Shaping a nanobody against an FMN-binding protein

The target is a protein from Eubacteriales that binds flavin mononucleotide (FMN), and the sequence used here may represent a single domain of it. The binder is a nanobody of 122 residues. All the structures and outcomes that follow are computed predictions, and none comes from an experiment.

Target sequence: MRGAYSIVKVEIKDGKIAQAEFLQYNADGTLKDENYGKESGDENYQKAQNALKSSEQYTKKLVETQNVDKVDAVSGATSSWNQFKEAAKNALAKAKK

Starting nanobody: QVQLVESGGGLVQPGGSLRLSCAASGFTISDSIMGWYRQAPGKQRELVARFIAGEFTDYADSVKGRFTISGDNAKNTVYLQMNSLKPEDTAVYYCNAELLVFRSDSDDDDYWGQGTQVTVSS

Predicted complex (target, then binder):
Amino acid sequence: MRGAYSIVKVEIKDGKIAQAEFLQYNADGTLKDENYGKESGDENYQKAQNALKSSEQYTKKLVETQNVDKVDAVSGATSSWNQFKEAAKNALAKAKK
Amino acid sequence: QVQLVESGGGLVQPGGSLRLSCAASGFTISDSIMGWYRQAPGKQRELVARFIAGEFTDYADSVKGRFTISGDNAKNTVYLQMNSLKPEDTAVYYCNAELLVFRSDSDDDDYWGQGTQVTVSS
């Protein structure tokens, strides 16, 4: 009944972001995987899988830049970019010690 | 220090209900992915339900419509309301927390409670 949502998990080491995970969930609570978009026809399935794969770059860019605001959108993954920024900012706000 | 303490297990007849509690300390449940898992003898531990970041829920297919996960942020406690219990639900139920942010030199990335036994038998 709820819409799709995303979570970012962050590993901190030596005061820096060492690693991050971007967990993107379907509305039914399952993780978006190789089945994401499968029921939407071949063209839409390919677009969905390409977007999912492109969005995997955001965690690497976060580690490289150490700053959510410096993570630029990637072509084909603009929708997930907004979700990533919001989720990452929420996670990092919890780590501000 | 992170702690998860489960309670509420017990023996119940088929069709009955139980409410499990998981009291968390050392972190805020809305800052984590809280979960209930279960493990029956001789089987692998399996996901039952998640309470995600204090807002979102999901469920294993085998419990949808019968189990409800919820949280009380003021008490920092997560609940699993189990209705219409079946013998197949017999297992040790474990509370799990995955922190959204962890420091690898001082924290684990997830934590487990001790487990509480649920037995559904006539």

Residues are numbered sequentially along each chain, without any antibody numbering scheme. The site on the target is built around a strand that includes Y5 and the stretch from I7 to K13. Further strand residues, E21, L23 and Y25, lead to a loop containing G29. The site also takes in A91 and K94 of a helix, followed by A95 and K96.

In the starting model, the nanobody's CDR3 lies along the target strand, with L100, F102 and S104 making backbone hydrogen bonds to target V10 and I12. CDR2 covers target Y5 and I7, and CDR1 meets target K94. Each design below makes one swap in the parent, meaning the best design up to that point. Swaps always refer to nanobody residues.

Design 1. Under the D109R swap, interaction with the target is predicted to be favoured. D109, in CDR3, makes no lasting contact, whereas arginine reaches target E21 and forms a salt bridge. It also comes near the like charge of target K9, and elsewhere nanobody D58 loses touch with target G29. The gain could come from the new ion pair or from removing an acid near E21, and this design alone cannot separate the two. D109R is carried forward.

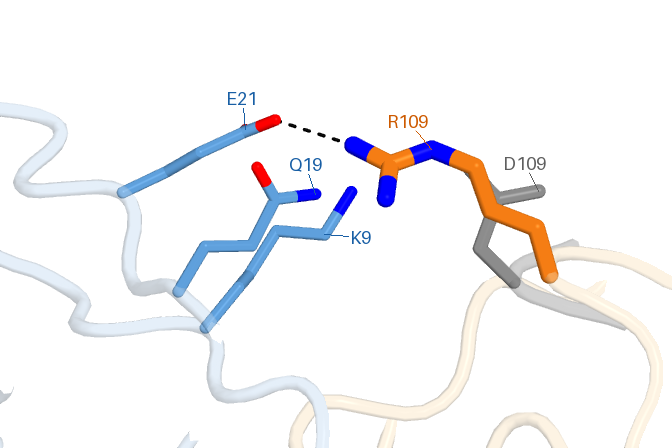
D109R near target K9, Q19 and E21, with the old side chain in gray, the new one in orange and target residues in blue. In every panel, a dashed line is a polar contact in that particular model; only those that persist from model to model count as bonds in the text.

Design 2. It seems from the modelling that L100W, when placed in the parent, is highly unfavourable to binding. L100 belongs to the CDR3 segment that pairs with the target strand, and its backbone is hydrogen bonded to target V10. With tryptophan, the nanobody cannot be placed reliably on the target, so there are no new contacts to interpret. A reasonable inference is that the large indole cannot be accommodated without disturbing the pairing. The parent keeps L100.

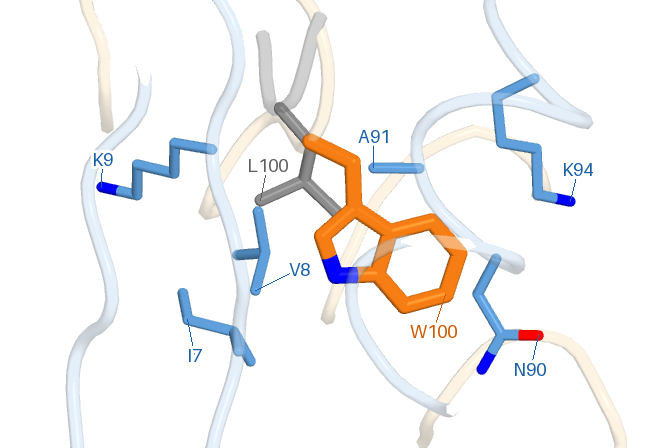
L100W with target I7, V8, K9, A91 and K94.

Design 3. With A53G, the binder underperforms the parent in predicted binding. A53, in CDR2, only grazes target I7, and glycine makes no persistent contact. Nanobody S30 also loses a backbone hydrogen bond to target K94, and V101 loses contact with target V10. So faint a touch on I7 hardly explains the decline. Glycine allows more backbone conformations than alanine, so the swap may loosen the loop and its neighbours. A53 stays.

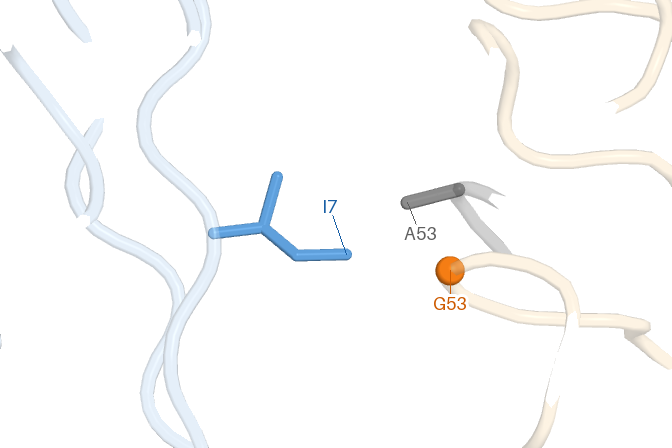
A53G beside target I7.

Design 4. For the R109K variant, the interface is predicted to bind about as well as the parent's. Lysine keeps the positive charge but holds no steady contact, giving up both the salt bridge to target E21 and the close approach to target K9. This suggests that the specific ion pair is not the main source of the gain in design 1. Replacing the acid with a basic residue may matter more than the exact contact it makes. With no advantage from lysine, R109 is retained.

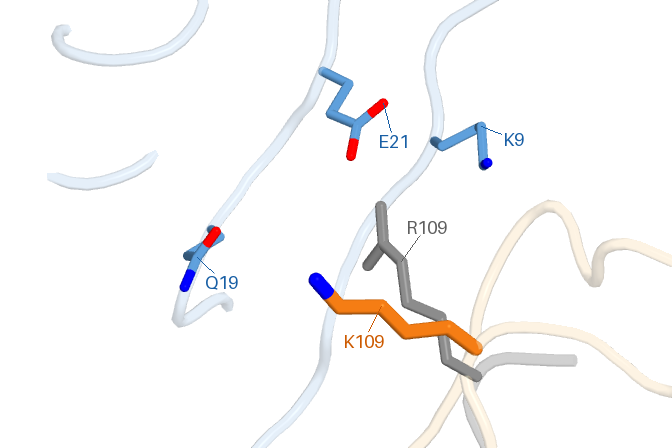
R109K with target K9, Q19 and E21.

Design 5. If F102Y were made, binding would probably be little changed, according to the prediction. F102 lies in the middle of the paired CDR3 segment. Its backbone bonds to target V10 and I12, and it rests against V10 and E11. Tyrosine preserves all of this and adds a hydrogen bond to E11. An exposed hydrogen bond often yields little, because both partners must give up water to form it, and that may be the case here. The parent keeps F102.

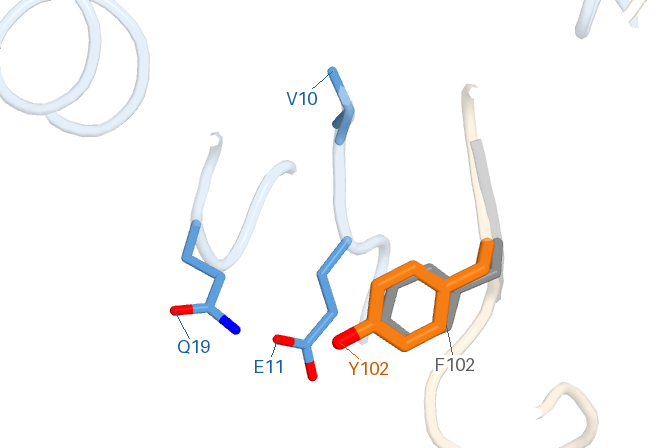
F102Y with target V10, E11 and Q19.

Design 6. The V101R variant shows far poorer predicted binding. In the parent, this CDR3 valine nestles among target V10, I12, A91 and A95, a nonpolar patch where the strand meets the end of the helix. The arginine variant yields no trustworthy model of the complex. A long, charged side chain is probably a poor match in both size and chemistry for a space lined by small and branched hydrocarbon groups. V101 stays.

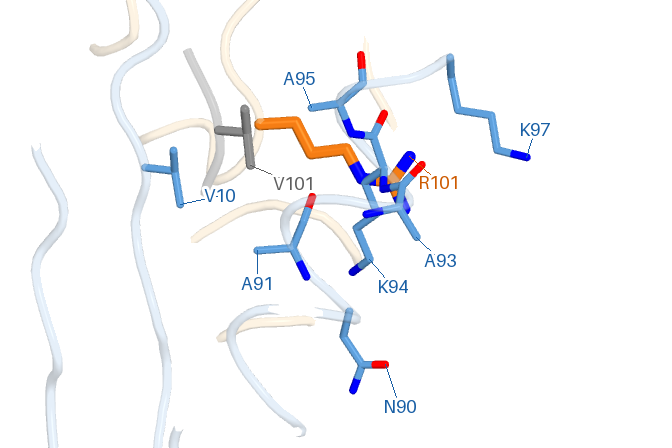
V101R, with the variant laid onto the parent's pose, among target V10, A91, K94 and A95.

Design 7. Under the D31R swap, the modelled interaction is disfavoured. D31, in CDR1, lies against target K94 and forms a salt bridge with it. Arginine still touches K94 but replaces an attractive pair with like charges, which is the probable cause of the decline. CDR3 contacts shift too: S104 gains target K13, while V101 loses target V10 and R103 loses target I12. The swap is not kept.

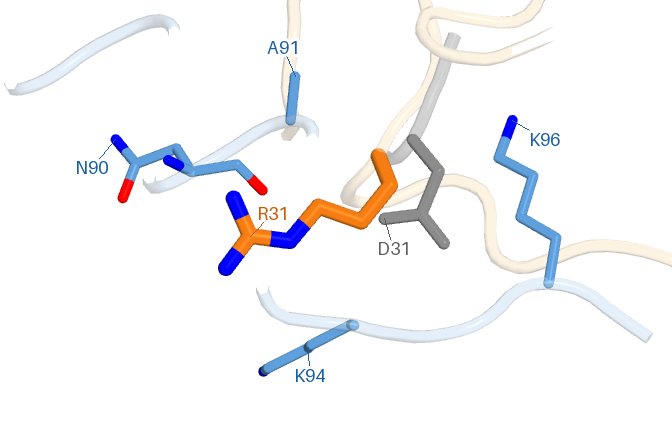
D31R with target N90, A91, K94 and K96.

Design 8. It seems that F102H is unfavourable to predicted binding. Histidine keeps the backbone bonds to target V10 and I12 and still lies against E11, but it no longer packs with V10. Nanobody V101 loses target A91, R103 loses target I12, and S104 loses its hydrogen bond to target E11. New contacts, from D31 to target K97 and from L100 and V101 to target K94, evidently do not compensate. Since tyrosine is tolerated, the position appears to prefer a six-membered aromatic ring to the smaller, more polar imidazole. F102 stays.

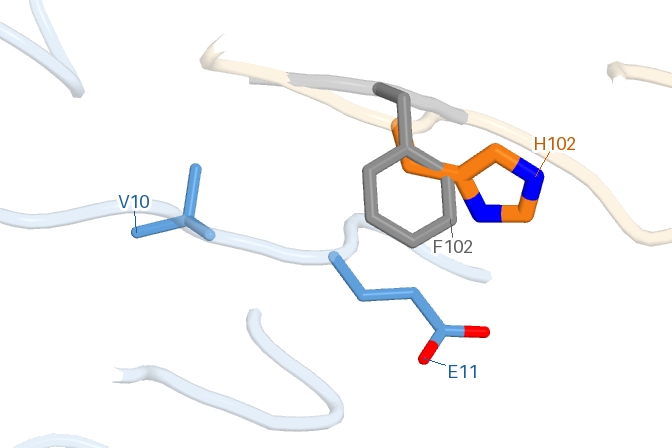
F102H against target V10 and E11.

Design 9. With R103Y, the binder is predicted to outperform the parent. R103, in CDR3, touches target I12 and hydrogen bonds to the backbone of target A95. Tyrosine keeps the I12 contact, also lies against K96, and bonds to the K96 backbone instead. Nanobody L100 gains contact with target K94, while V101 loses target V10. The phenol plausibly suits this spot because it combines a flat packing surface with a polar tip, without bringing a positive charge close to a lysine. R103Y joins D109R in the parent.

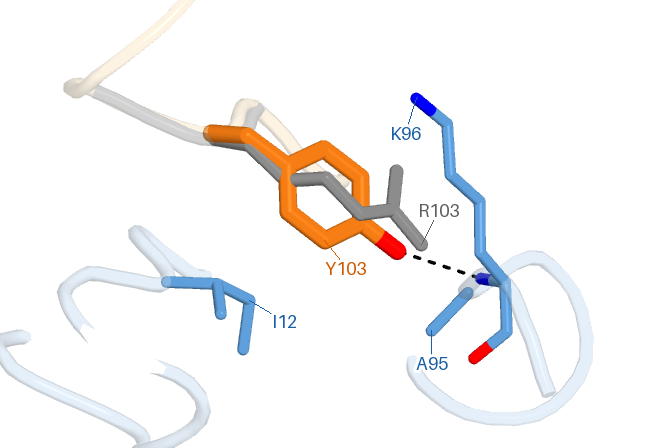
R103Y with target I12, A95 and K96.

Design 10. For the F56L variant, the modelled interface binds much as the parent's does. F56, in CDR2, rests against target R2 and Y5. Leucine keeps Y5 and exchanges R2 for Y25 and G29, while nanobody T57 loses its backbone hydrogen bond to target R2. The gains and losses appear to balance, which suggests that a sizeable nonpolar side chain can serve here without being aromatic. The parent retains F56.

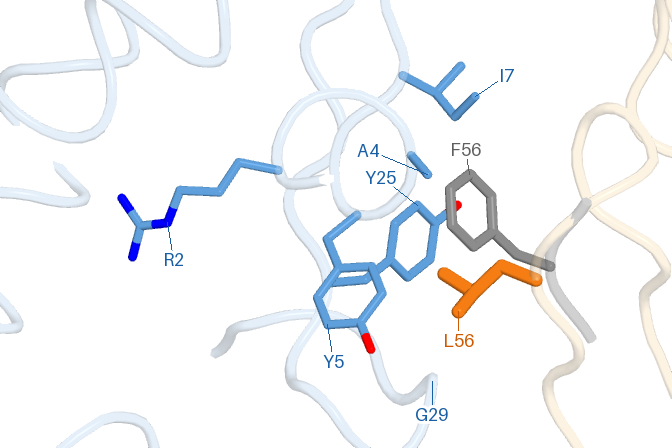
F56L with target R2, Y5, Y25 and G29.

Design 11. If S104A were made, predicted binding would be essentially untouched. S104 ends the paired stretch of CDR3 and hydrogen bonds to target E11 and to the backbone of target I12. Alanine loses the bonds that need a hydroxyl, but it keeps the backbone pairing with I12 and makes contact with E11 and K13. The main chain therefore seems to do most of the work at this position. S104 is left in place.

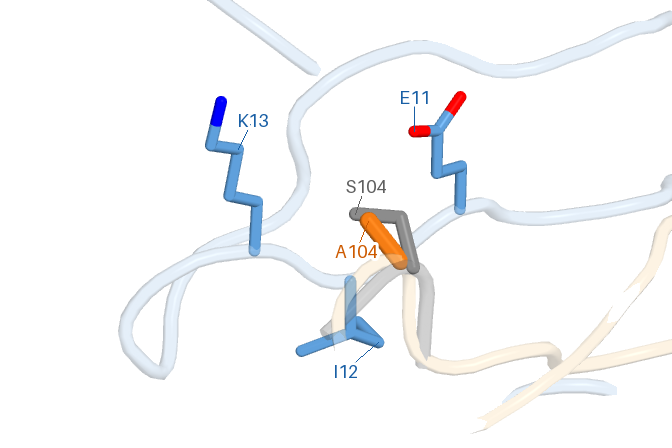
S104A with target E11, I12 and K13.

Design 12. The Y103F variant shows poorer binding in the prediction. Removing the hydroxyl leaves a ring that touches target I12 and A95, but both the packing with K96 and the hydrogen bond to its backbone disappear. Farther away, nanobody T57 loses its bond to target R2. Because the side chains differ only by the hydroxyl, the comparison suggests that this group anchors the ring beside K96. Y103 stays.

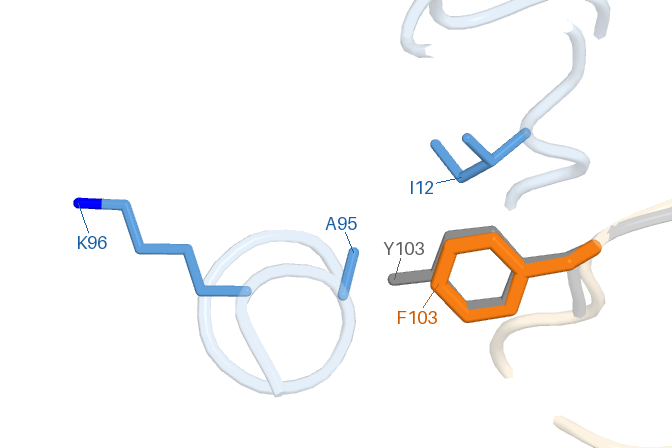
Y103F with target I12, A95 and K96.

Design 13. Under the D31W swap, interaction with the target is predicted to be strongly disfavoured. Tryptophan lies against target K94 but cannot form the salt bridge. The losses spread to the other loops: I52 leaves target I7, T57 loses its bond to target R2, and L100 leaves target K94. Both replacements for D31 keep contact with the lysine and still fare worse, so the negative charge appears important. The bulk of the indole may add to the damage by displacing the nanobody. D31 is retained.

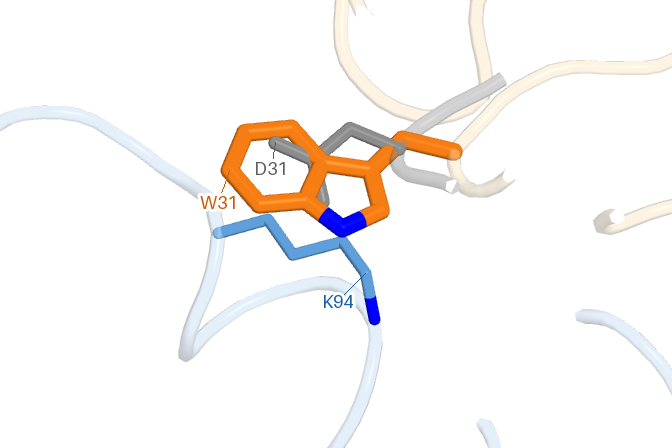
D31W beside target K94.

Design 14. It seems that I33H, when placed in the parent, is very unfavourable to computed binding. I33, in CDR1, leans on target K9, whereas histidine touches I7 instead. That small change in contacts does not by itself explain so large a loss. One possibility is that isoleucine fits closely against the hydrocarbon part of the lysine, in a space that a flat, polar ring fills badly. The parent keeps I33.

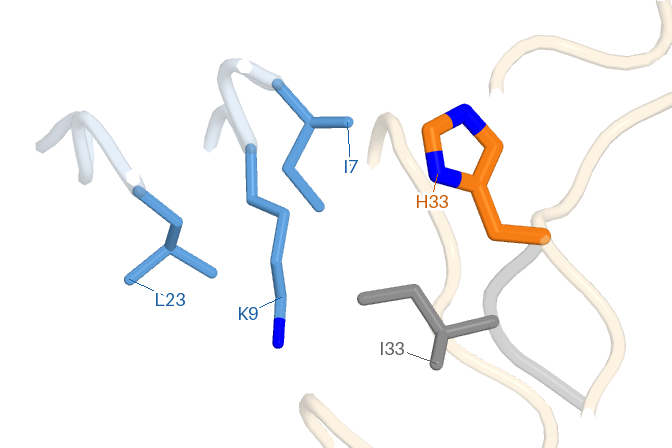
I33H with target I7, K9 and L23.

Design 15. With Y103M, the binder is expected to underperform the parent. Methionine retains the contact with target I12, but it loses the packing with K96 and the hydrogen bond to that residue's backbone. This agrees with design 12 in suggesting that a nonpolar side chain does only part of the job. Of the residues tried here, tyrosine alone engages both I12 and K96, and it stays.

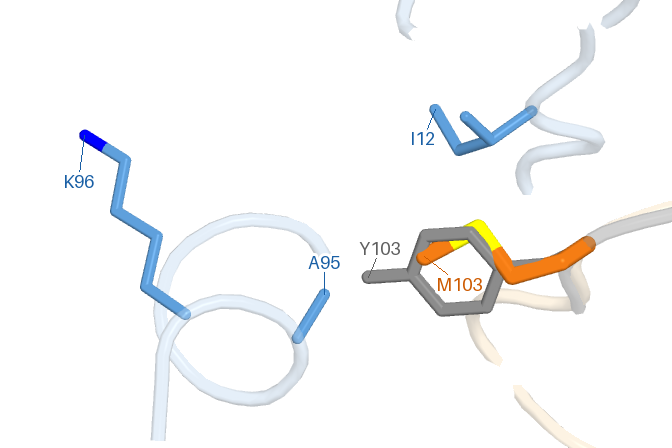
Y103M with target I12, A95 and K96.

Design 16. For the D58S variant, the interface is predicted to bind better. D58, in CDR2, merely touches target G29, whereas serine hydrogen bonds to its backbone. The neighbouring contacts also change: nanobody E55 now lies against target Y5 and hydrogen bonds to it, F56 gains target Y25, and T57 loses its bond to target R2. A small, neutral hydroxyl probably lets CDR2 settle more closely on this surface. Removing an acid from the vicinity of target D28 may also help. D58S is carried forward with D109R/R103Y.

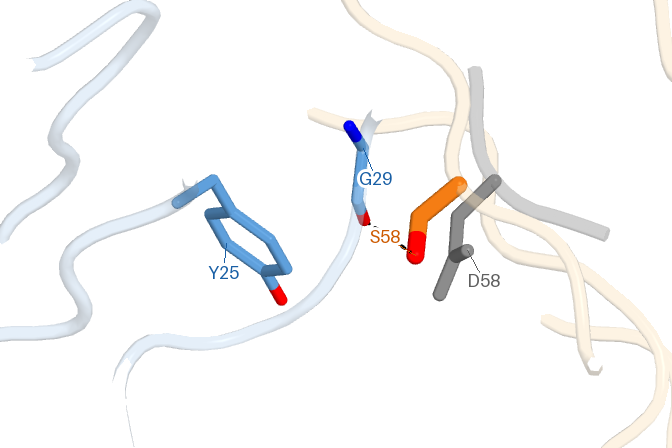
D58S with target Y25 and G29.

Design 17. If V101W were made, predicted binding would be severely compromised. In this parent, valine sits against target I12, A91 and A95. Tryptophan keeps A95 but leaves I12 and A91 and meets K94 instead. Nanobody L100 loses target K94, and I33 loses target K9. Since a large hydrophobic residue fares very badly, as the charged arginine does, size appears to be a limit in its own right. V101 stays.

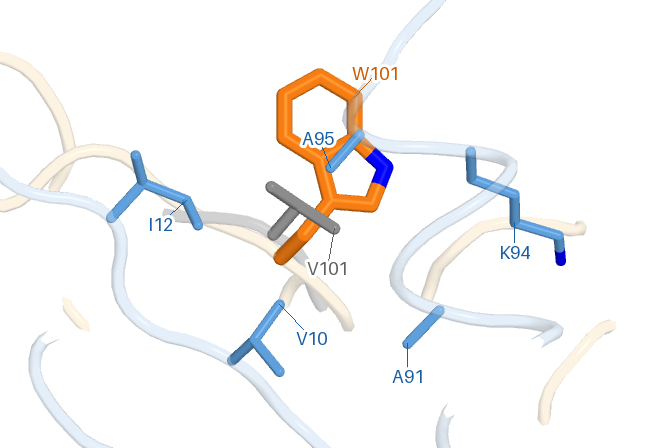
V101W with target V10, I12, A91, K94 and A95.

Design 18. The F56V variant shows poorer modelled binding. F56 now spans target Y5, Y25 and G29, and valine reaches only Y5. Nanobody E55 loses both its packing and its hydrogen bond with target Y5, and I33 loses target K9. Leucine, tolerated in an earlier parent, touches the same target residues that phenylalanine does here, so valine is probably too short to bridge them. F56 is retained.

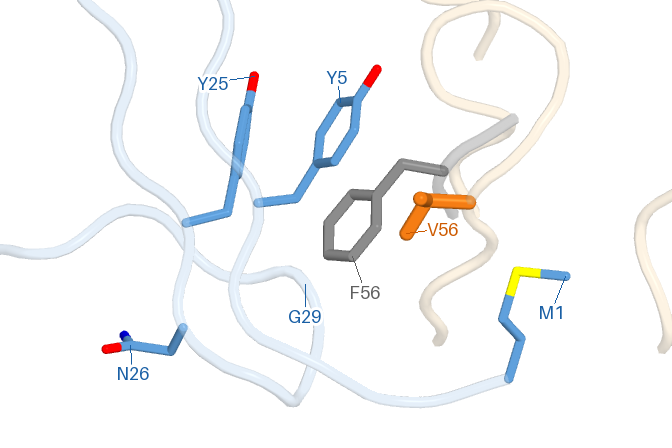
F56V with target Y5, Y25 and G29.

The best design overall is design 16, which carries D58S/R103Y/D109R. It is predicted to bind far better than the starting nanobody, and its interface is modelled with confidence.

Final nanobody: QVQLVESGGGLVQPGGSLRLSCAASGFTISDSIMGWYRQAPGKQRELVARFIAGEFTSYADSVKGRFTISGDNAKNTVYLQMNSLKPEDTAVYYCNAELLVFYSDSDDRDYWGQGTQVTVSS

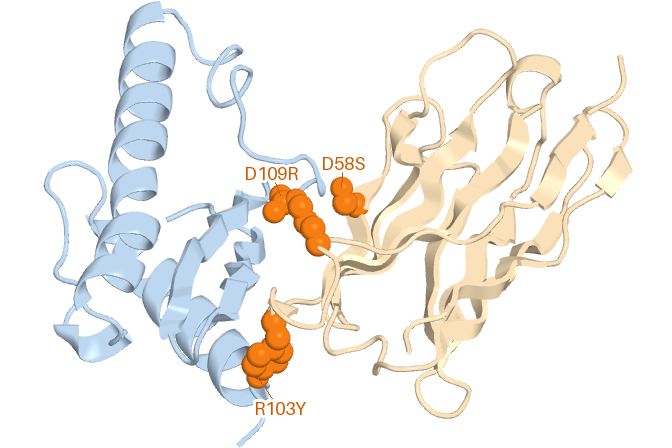
The whole final complex, with the target in pale blue, the nanobody in pale orange and the side chains that differ from the start as orange spheres.

The predictions favour a binder whose CDR3 pairs backbone to backbone with target V10 and I12, with side chains fitted closely on either side. Leucine at 100 lies against target I7 and K94, and a compact valine at 101 suits the patch formed by target I12, A91 and A95. Position 102 takes phenylalanine or tyrosine, and 104 takes serine or alanine. Position 103 prefers tyrosine, which covers target I12 and reaches the backbone of K96.

Around this core, the models favour an acid at 31 facing target K94, and isoleucine at 33 beside target K9, which also forms a salt bridge with nanobody E98. In CDR2 they favour alanine over glycine at 53, a nonpolar residue at 56 long enough to span target Y5 and Y25, and serine at 58 for the backbone of target G29. At 109, near target E21, either arginine or lysine serves in place of the original acid.

The swaps to avoid, on these predictions, are above all those that put bulky residues at 31, 100 or 101, or histidine at 33. Losing the charge pair at 31, using histidine at 102, shortening 56 to valine and removing the hydroxyl at 103 are also disfavoured. Side-chain hydrogen bonds to target E11 appear to matter little, so the close fit along the strand deserves priority over adding polar contacts there.